Reading a minibinder's interface with a putative phage tail fiber protein

The target is a putative tail fiber protein from unclassified Caudoviricetes, possibly just one domain of it: MSVLLKNNARTTLATAISSVDTLIRVRVGHGDMFPTPTKPEEWFPVTIEDESGNIEVCRASLRNGDAISVQRGAEGSQARAFIAGAAVELRLTAGALADLKGMGGAGKLLLNITDAKLEGQ

The starting design is an 88-residue minibinder: MKKFFVKGMAEGEPVEIAEIEANSIEEAAEKAIEAVKEYYKSKGLKFESISKPKYDTKYKSEKNPPISFEVLSNGKTIFIGIHSVEED

A model of the two together, with the target as the first chain:
């Protein structure tokens, strides 16, 4: 696995999704904020959050423009429906950190991790 | 010839639909369409339609611009993508 990260990837859903939809669409022109997986092992985390504070973590495997293909309900989250306007963000997740740790830094970082500390102290 | 993987989603999980060889992105797209149709037929999946290839020219990937297709299956849109495996 090779996680991709990118600073300031924040947008909203352009169209509503059900709990089983695997294609999400973000606001026109906002897809460029997110990484583009070009190899089979590449992925990036996507977090969806609505105004009620419901949160789902997804794993993106493909992006073309504003369309992103995701595996739903990742990292112990629950797949659920979201309406258009729900926040869609690339957030550094536990799974992304585990991927980096497991590879000894073999993954390519598109983003400097600021304020994050990987420490026992 | 270059090697490409055709990837999609089935039952909510990423799946590798096919591995194809082609001399160009355009040829890869043509072969991927046929591979997707065959995959759906062989797995008994409902195949309603597939879009024309979408090339994303907004990104700076001169050799392997992202190519995607949209397959309609059971009223849901499934994203299919093509990845090159030989660019390192």
């Amino acid at each position: 696995m090779s996680v991709l990260l990118k600073n300031n990837a924040r947008t909203t859903l352009a169209t509503a999704i059900s709990s089983v939809d695997t294609l999400i669409r973000v606001r026109v022109g906002h897809g460029d904020m997110f990484p583009t997986p070009t190899k089979p092992e590449e992925w990036f985390p996507v977090t969806i959050e609505d105004e009620s504070g419901n949160i789902e973590v997804c794993r993106a495997s493909l992006r073309n423009g504003d369309a992103i293909s995701v595996q739903r309900g990742a990292e112990g989250s629950q797949a659920r429906a979201f309406i258009a306007g729900a926040a869609v963000e690339l957030r550094l997740t536990a799974g992304a950190l585990a991927d980096l740790k497991g590879m000894g830094g073999a993954g390519k970082l598109l983003l400097n991790i600021t304020d994050a500390k990987l420490e026992g102290q | 010839m270059k090697k490409f993987f055709v990837k999609g989603m089935a039952e909510g999980e990423p799946v590798e639909i096919a591995e194809i060889e082609a001399n160009s992105i355009e040829e890869a797209a043509e072969k991927a369409i046929e591979a997707v149709k065959e995959y759906y037929k062989s797995k008994g999946l409902k195949f309603e339609s597939i879009s024309k290839p979408k090339y994303d020219t907004k990104y700076k990937s001169e050799k392997n611009p992202p190519i995607s297709f949209e397959v309609l299956s059971n009223g849901k849109t499934i994203f299919i993508g093509i990845h090159s495996v030989e660019e390192d």

The target site centers on strands carrying Leu23, Arg25, Leu62, Asn64, Ala67, Ser69 and Gln71, bordered by loops that include Val20 to Thr22 and Thr36 to Pro40. The binder meets it mainly with strands 1, 2, 4 and 5. All structures and outcomes here are model predictions, and experiments might show different binding effects. Each mutant is compared with the template, the best design so far.

1. What happens when the binder takes methionine 9 to arginine and isoleucine 78 to methionine? The mutant underperforms badly in silico. In the template, Met9 on strand 1 rests against the target's Thr22 and Gln71, while Ile78 on strand 5 only grazes Thr22. A charge may suit that uncharged patch poorly, but the mutant has no reliable pose, and neither mutation can be singled out.

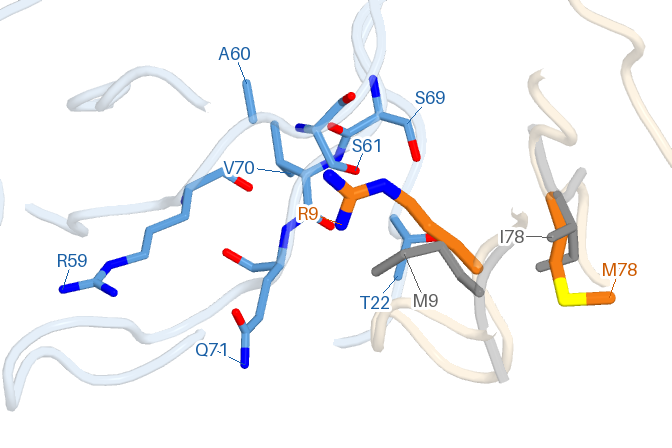
Methionine 9 to arginine and isoleucine 78 to methionine, laid onto the earlier pose near the target's Thr22 and Gln71, with old side chains gray, new ones orange and target residues blue. Here and below, any dashes link polar atoms that lie close in one sampled model; the description keeps to bonds found in a majority of the models.

2. How about phenylalanine 5 to tryptophan with histidine 83 to asparagine? This pair outperforms the template in silico, and both mutations are carried forward. On strand 1, Trp5 lies against the target's Pro40, as the phenylalanine did. On strand 5, Asn83 keeps the histidine's contact with target Thr38 but gives up Pro40 and Leu62, and the binder's Lys76 loses its salt bridge to target Asp21. A broader ring may cover the proline better, though these contacts do not really explain the gain.

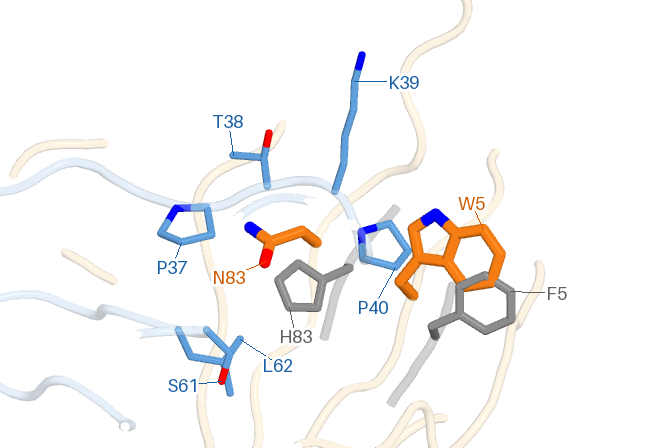
Phenylalanine 5 to tryptophan and histidine 83 to asparagine beside the target's Thr38, Pro40 and Leu62.

3. What follows from isoleucine 67 to asparagine and glutamate 70 to tyrosine, both on strand 4? In silico, the mutant underperforms by a wide margin, and its placement is uncertain. The binder's Ile67 only brushes target Asn64, whereas Glu70 forms a salt bridge with target Arg25. A neutral tyrosine cannot replace that charge pairing, which is a plausible cost, although the other mutation may contribute.

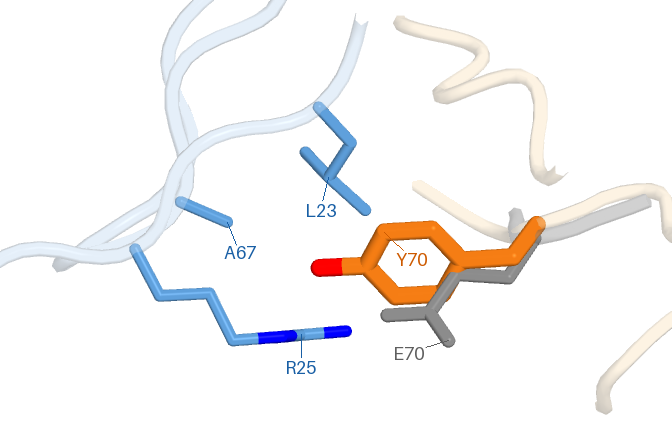
Glutamate 70 to tyrosine, laid onto the earlier pose near the target's Leu23 and Arg25.

4. What of two loop mutations, aspartate 56 to tyrosine and proline 66 to histidine? They underperform heavily in silico, leaving no dependable pose. The template's Asp56 hydrogen bonds through its backbone to target Asn64 and also bonds to the backbone of target Gly65, while Pro66 skims the target's Thr36 and Asn64. Aspartate and proline often set a loop's shape, so either replacement could disturb this edge of the binder.

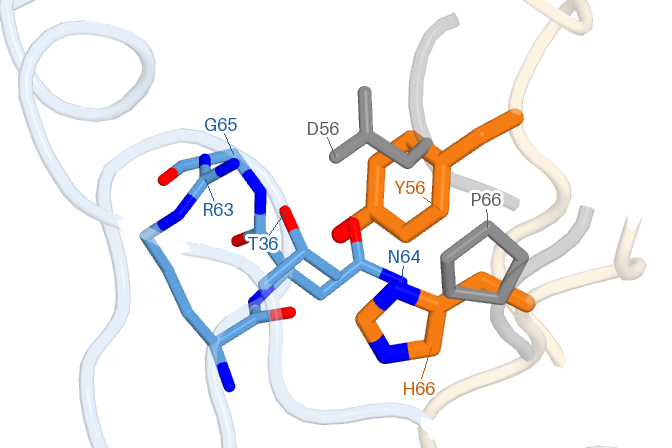
Aspartate 56 to tyrosine and proline 66 to histidine, laid onto the earlier pose by the target's Thr36, Asn64 and Gly65.

5. Does tyrosine 59 to phenylalanine make a difference? The mutant roughly matches the template in silico and is not kept. The binder's loop residue Tyr59 both touches and hydrogen bonds to target Thr36. Phe59 loses the bond but lies against Thr36 and Thr38, suggesting that the hydroxyl is dispensable or that the extra packing makes up for it.

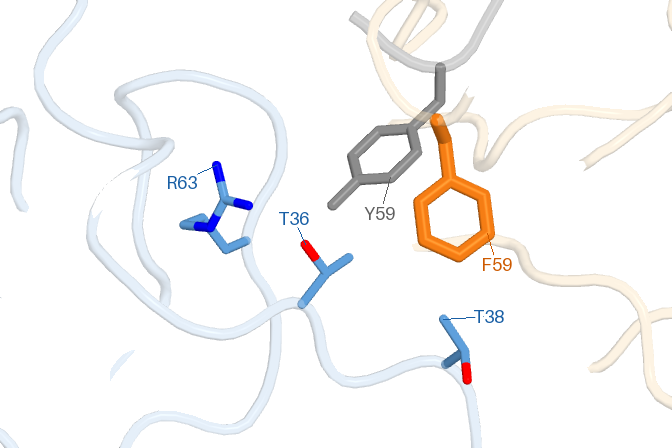
Tyrosine 59 to phenylalanine next to the target's Thr36 and Thr38.

6. Where do tryptophan 5 to phenylalanine and glycine 12 to aspartate lead? The mutant underperforms severely in silico and cannot be placed with confidence. In the template, Trp5 sits on target Pro40, and Gly12, in a loop, lightly touches target Thr22 and Gln71. The starting design docks with phenylalanine at position 5, so suspicion falls on adding a charged side chain where there was none, but that mutation is not tested alone.

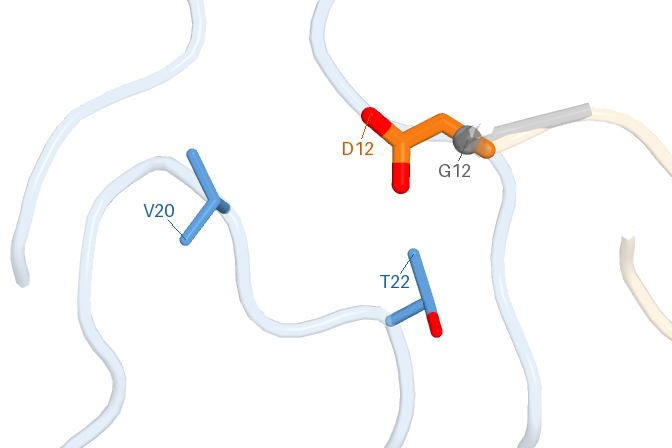
Glycine 12 to aspartate near the target's Val20 and Thr22.

7. What comes of isoleucine 67 to leucine plus asparagine 83 to serine? In silico the result is about level, so the template stays. The binder's Leu67 has no steady target contact, where isoleucine had only a marginal one with target Asn64. Ser83 still touches target Thr38 and adds a hydrogen bond to its backbone. A new hydrogen bond evidently does not guarantee a better design.

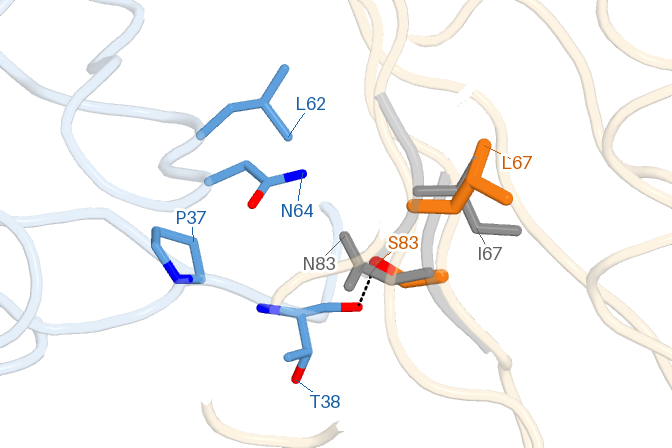
Isoleucine 67 to leucine and asparagine 83 to serine by the target's Thr38 and Asn64.

8. How does phenylalanine 79 to methionine fare? It outperforms the template in silico and takes its place. From strand 5, Phe79 spans the target's Leu23, Leu62, Arg63, Asn64, Ala67 and Ser69. Met79 keeps the leucines, alanine and serine while leaving the polar Arg63 and Asn64, and the binder's Met9 gains contact with target Val70. A slimmer, flexible hydrophobic chain probably fits this largely nonpolar patch better than a rigid ring.

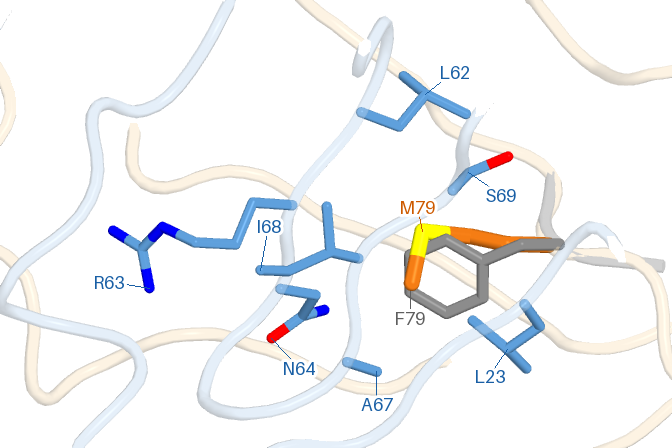
Phenylalanine 79 to methionine among the target's Leu23, Leu62, Ala67 and Ser69.

9. And lysine 54 to threonine together with methionine 79 to tyrosine? This mutant underperforms sharply in silico. The binder's loop residue Lys54 sits near the like-charged target Arg25 but makes a backbone hydrogen bond to target Asn64. Thr54 removes the repulsion and loses the bond, as does the binder's Asp56. Tyr79 trades target Ala67 for Asn64, and the binder's Met9 leaves target Val70. Either the weakened loop contacts or the bulky, polar-tipped ring could be responsible.

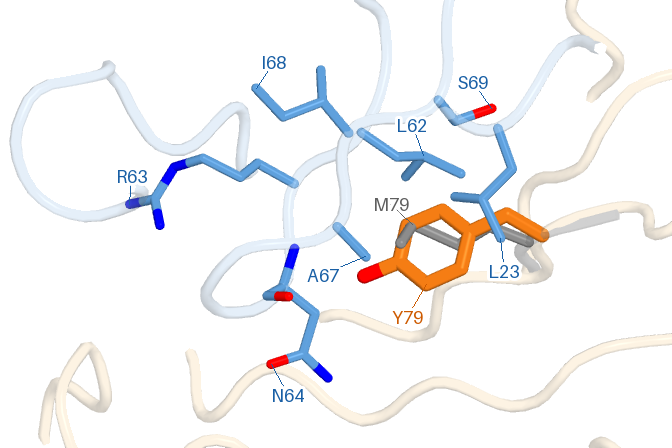
Methionine 79 to tyrosine near the target's Leu23, Leu62, Asn64 and Ser69.

10. What does tyrosine 59 to histidine do? It neither outperforms nor underperforms appreciably in silico, and the template is unchanged. The binder's His59 leaves target Thr36 and only grazes Asp32, while Asp56 loses its backbone bond to target Asn64. With phenylalanine also tolerated, position 59 appears to contribute little that is specific.

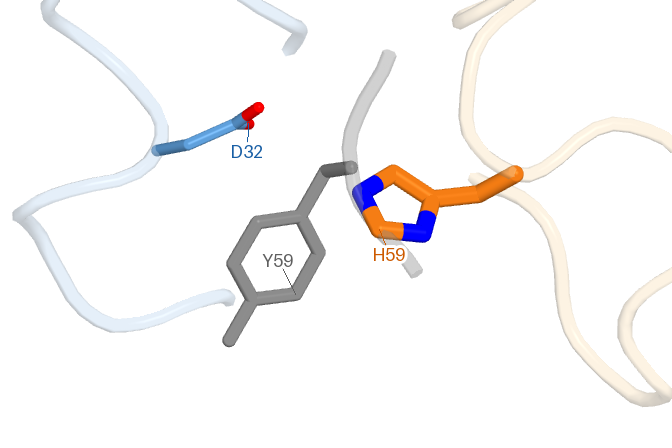
Tyrosine 59 to histidine near the target's Asp32, with the old binder laid onto the new pose.

11. What about isoleucine 67 to valine and lysine 76 to arginine? Together they outperform the template in silico, and both are kept. The binder's Val67 brushes target Asn64 just as isoleucine did. On strand 5, Arg76 settles against target Val20, which the lysine hardly reached, although the binder's Asp56 loses its backbone bond to Asn64. Arginine's longer reach may help, but the credit belongs to the pair.

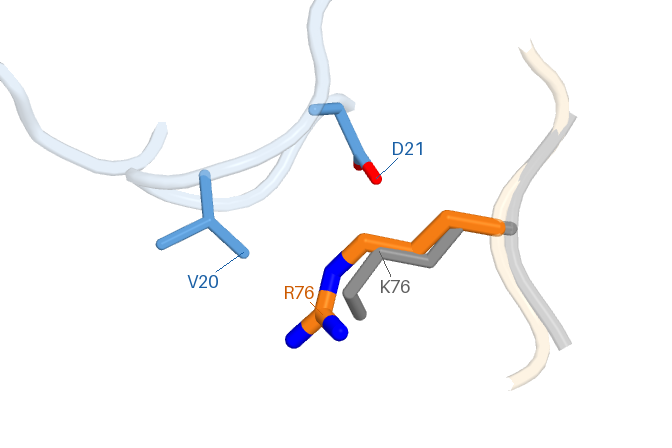
Lysine 76 to arginine beside the target's Val20 and Asp21.

12. How does strand 1 respond to tryptophan 5 to tyrosine and glycine 8 to tyrosine? The mutant underperforms greatly in silico, and the pose shifts. By now the template's Trp5 hydrogen bonds to the backbone of target Thr38 and covers Thr38, Lys39, Pro40 and Leu62; Tyr5 retains only Pro40. Tyr8 reaches target Ile113, where glycine had no steady partner. The binder's Lys7 gains bonds to the target backbone, but its Glu13 and Pro14 lose target Gln71. Either mutation might drive the rearrangement.

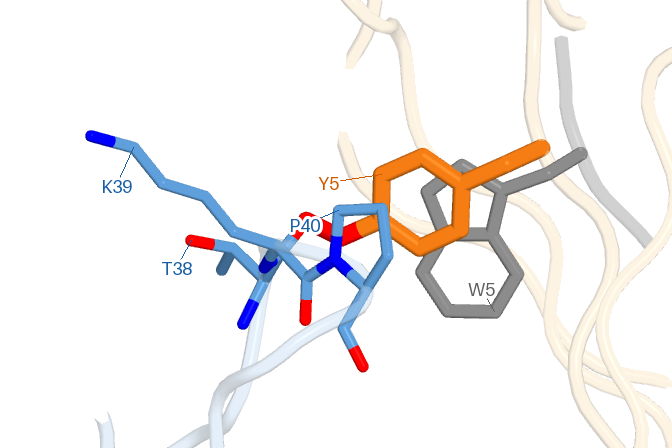
Tryptophan 5 to tyrosine by the target's Thr38, Lys39 and Pro40, with the old binder laid onto the new pose.

13. What results from glutamate 16 to isoleucine and tyrosine 55 to arginine? The pair underperforms markedly in silico, with a shifted pose. On strand 2, Ile16 keeps the glutamate's contact with target Pro40 and adds Leu110, while loop position 55 remains barely in touch with target Asn64. The binder's Glu13 loses its bond to target Gln71, and Met79 leaves target Ser69. The new hydrophobic contact may draw the binder out of position, though the arginine cannot be cleared.

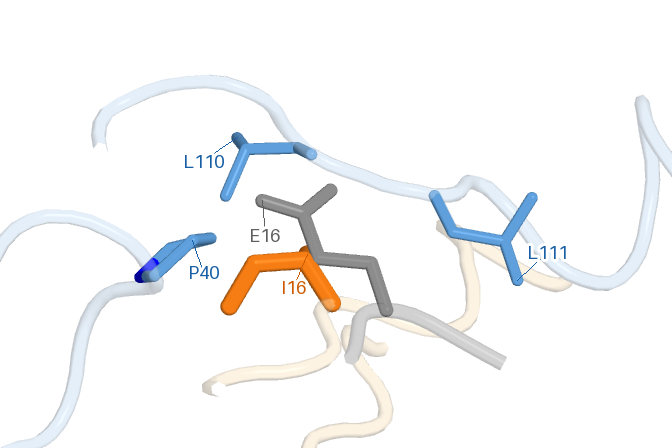
Glutamate 16 to isoleucine near the target's Pro40 and Leu110, with the old binder laid onto the new pose.

14. What is the effect of glutamate 70 to alanine with serine 84 to leucine? In silico, this mutant underperforms by far. The binder's Glu70 lies against target Leu23 and pairs with Arg25, whereas Ala70 holds neither. Leu84 on strand 5 just skims target Thr38, as serine did. The lost salt bridge and packing are the likelier cause, without being isolated.

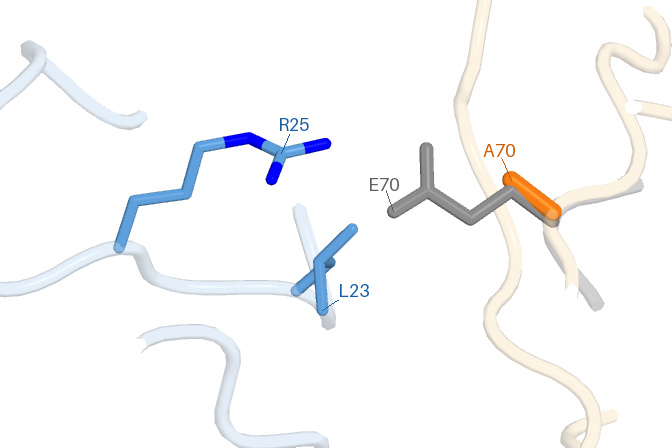
Glutamate 70 to alanine opposite the target's Leu23 and Arg25.

15. How does lysine 7 to arginine compare? It performs about as well in silico and is not adopted. On strand 1, Lys7 hydrogen bonds to the backbone of target Pro40. Arg7 bonds instead to the backbones of target Lys39 and Ser61, and rests on Lys39 and Pro40. Either long, basic side chain seems able to serve this stretch of backbone.

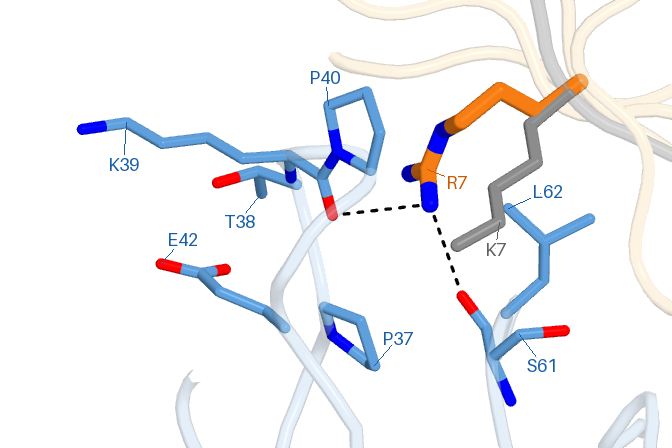
Lysine 7 to arginine among the target's Lys39, Pro40 and Ser61.

16. What happens with methionine 79 to tryptophan? The mutant underperforms drastically in silico, with no trustworthy pose. The template's Met79 nestles among the target's Leu23, Leu62, Ala67 and Ser69. Tryptophan is also hydrophobic, so its size and rigidity are the probable trouble, consistent with methionine's advantage over phenylalanine.

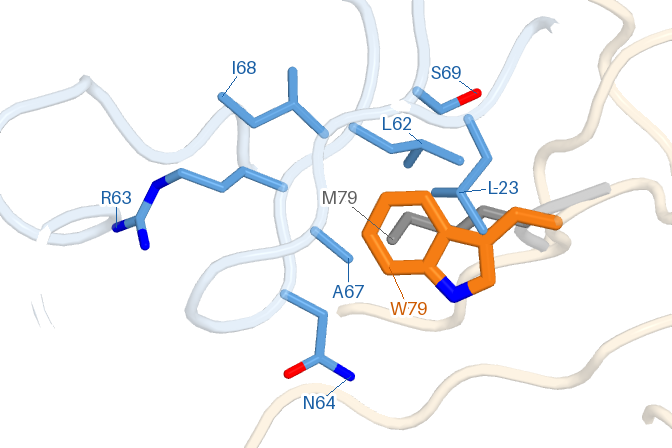
Methionine 79 to tryptophan by the target's Leu23, Leu62, Ala67 and Ser69.

17. And tyrosine 55 to histidine? It underperforms in silico. Old and new side chains alike scarcely touch target Asn64, and nearby the binder's Asp56 even gains a bond to the backbone of target Gly65. The contacts do not explain the loss; the tyrosine may support the binder's own loop.

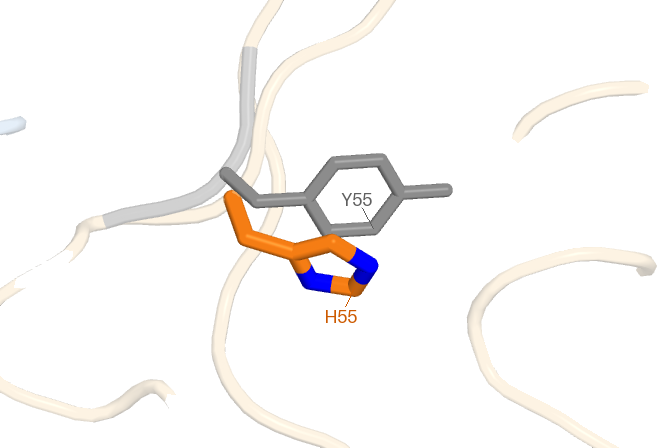
Tyrosine 55 to histidine, with no target residue close enough to be drawn.

18. What do glutamate 13 to glutamine and methionine 79 to aspartate bring? Combined, they underperform in silico. On strand 2, Gln13 preserves the hydrogen bond to target Gln71 and adds packing there, though the binder's Pro14 loses that contact. Asp79 keeps only target Leu23 from methionine's patch, and the binder's Lys54 loses its backbone bond to target Asn64. A short, charged side chain on a nonpolar surface is the more plausible liability.

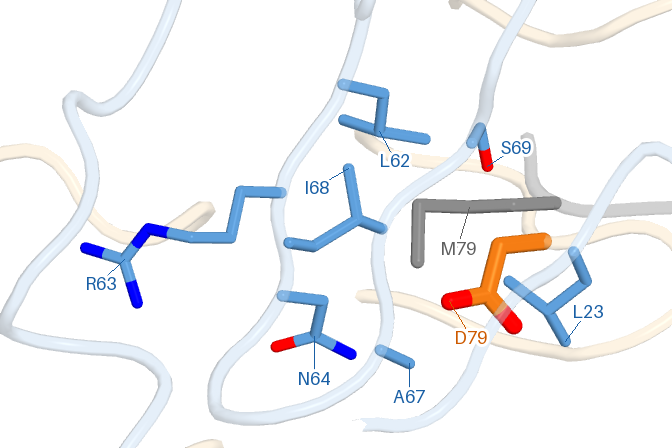
Methionine 79 to aspartate near the target's Leu23 and Leu62.

19. How does glutamate 70 to leucine turn out? The mutant underperforms the template in silico. The binder's Leu70 only brushes target Leu23 and Arg25, losing both the glutamate's packing and its salt bridge. This single mutation shows that glutamate is preferred here, probably for its charge and reach, in keeping with the tyrosine and alanine mutants.

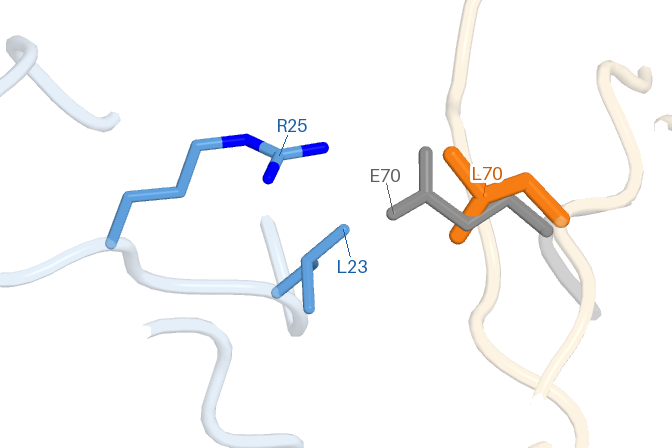
Glutamate 70 to leucine facing the target's Leu23 and Arg25.

The best design overall is mutant 11, which carries Trp5, Val67, Arg76, Met79 and Asn83. It far outperforms the starting design in silico, and its predicted interface is confident.

Its sequence is: MKKFWVKGMAEGEPVEIAEIEANSIEEAAEKAIEAVKEYYKSKGLKFESISKPKYDTKYKSEKNPPVSFEVLSNGRTIMIGINSVEED

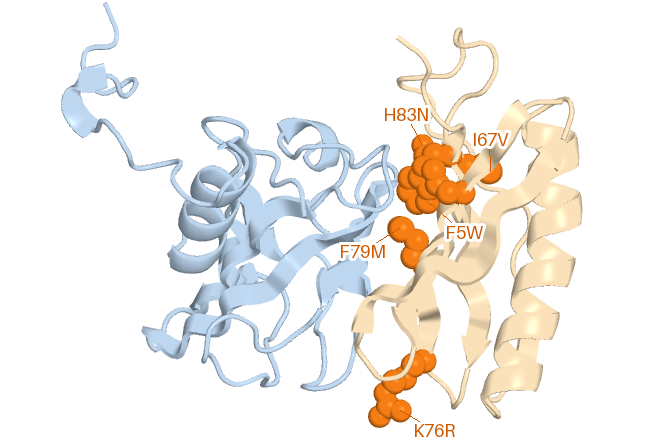
The whole final complex, with the target pale blue, the binder pale orange and side chains that differ from the start as orange spheres.

So what does this target want? The predictions most clearly favor a flexible hydrophobic side chain at binder position 79, with methionine filling the target's Leu23, Leu62, Ala67 and Ser69 patch, and glutamate at position 70 opposite target Arg25. On evidence from paired mutations, they also favor tryptophan at 5 over the target's Thr38 to Pro40 loop, a small polar residue at 83, and arginine at 76 against target Val20, with valine at 67. The best model further retains the binder's Met9, Glu13 and Pro14 around target Gln71, and its Lys54 and Ser68 bonded to target Asn64. Position 7 accepts lysine or arginine, and position 59 tolerates each ring tried.

The predictions argue against large rings or a charge at binder position 79, giving up Glu70, and replacing Tyr55. They also suggest caution with the binder's Gly8, Gly12, Asp56 and Pro66, and with new hydrophobic contacts that come at the price of a shifted pose.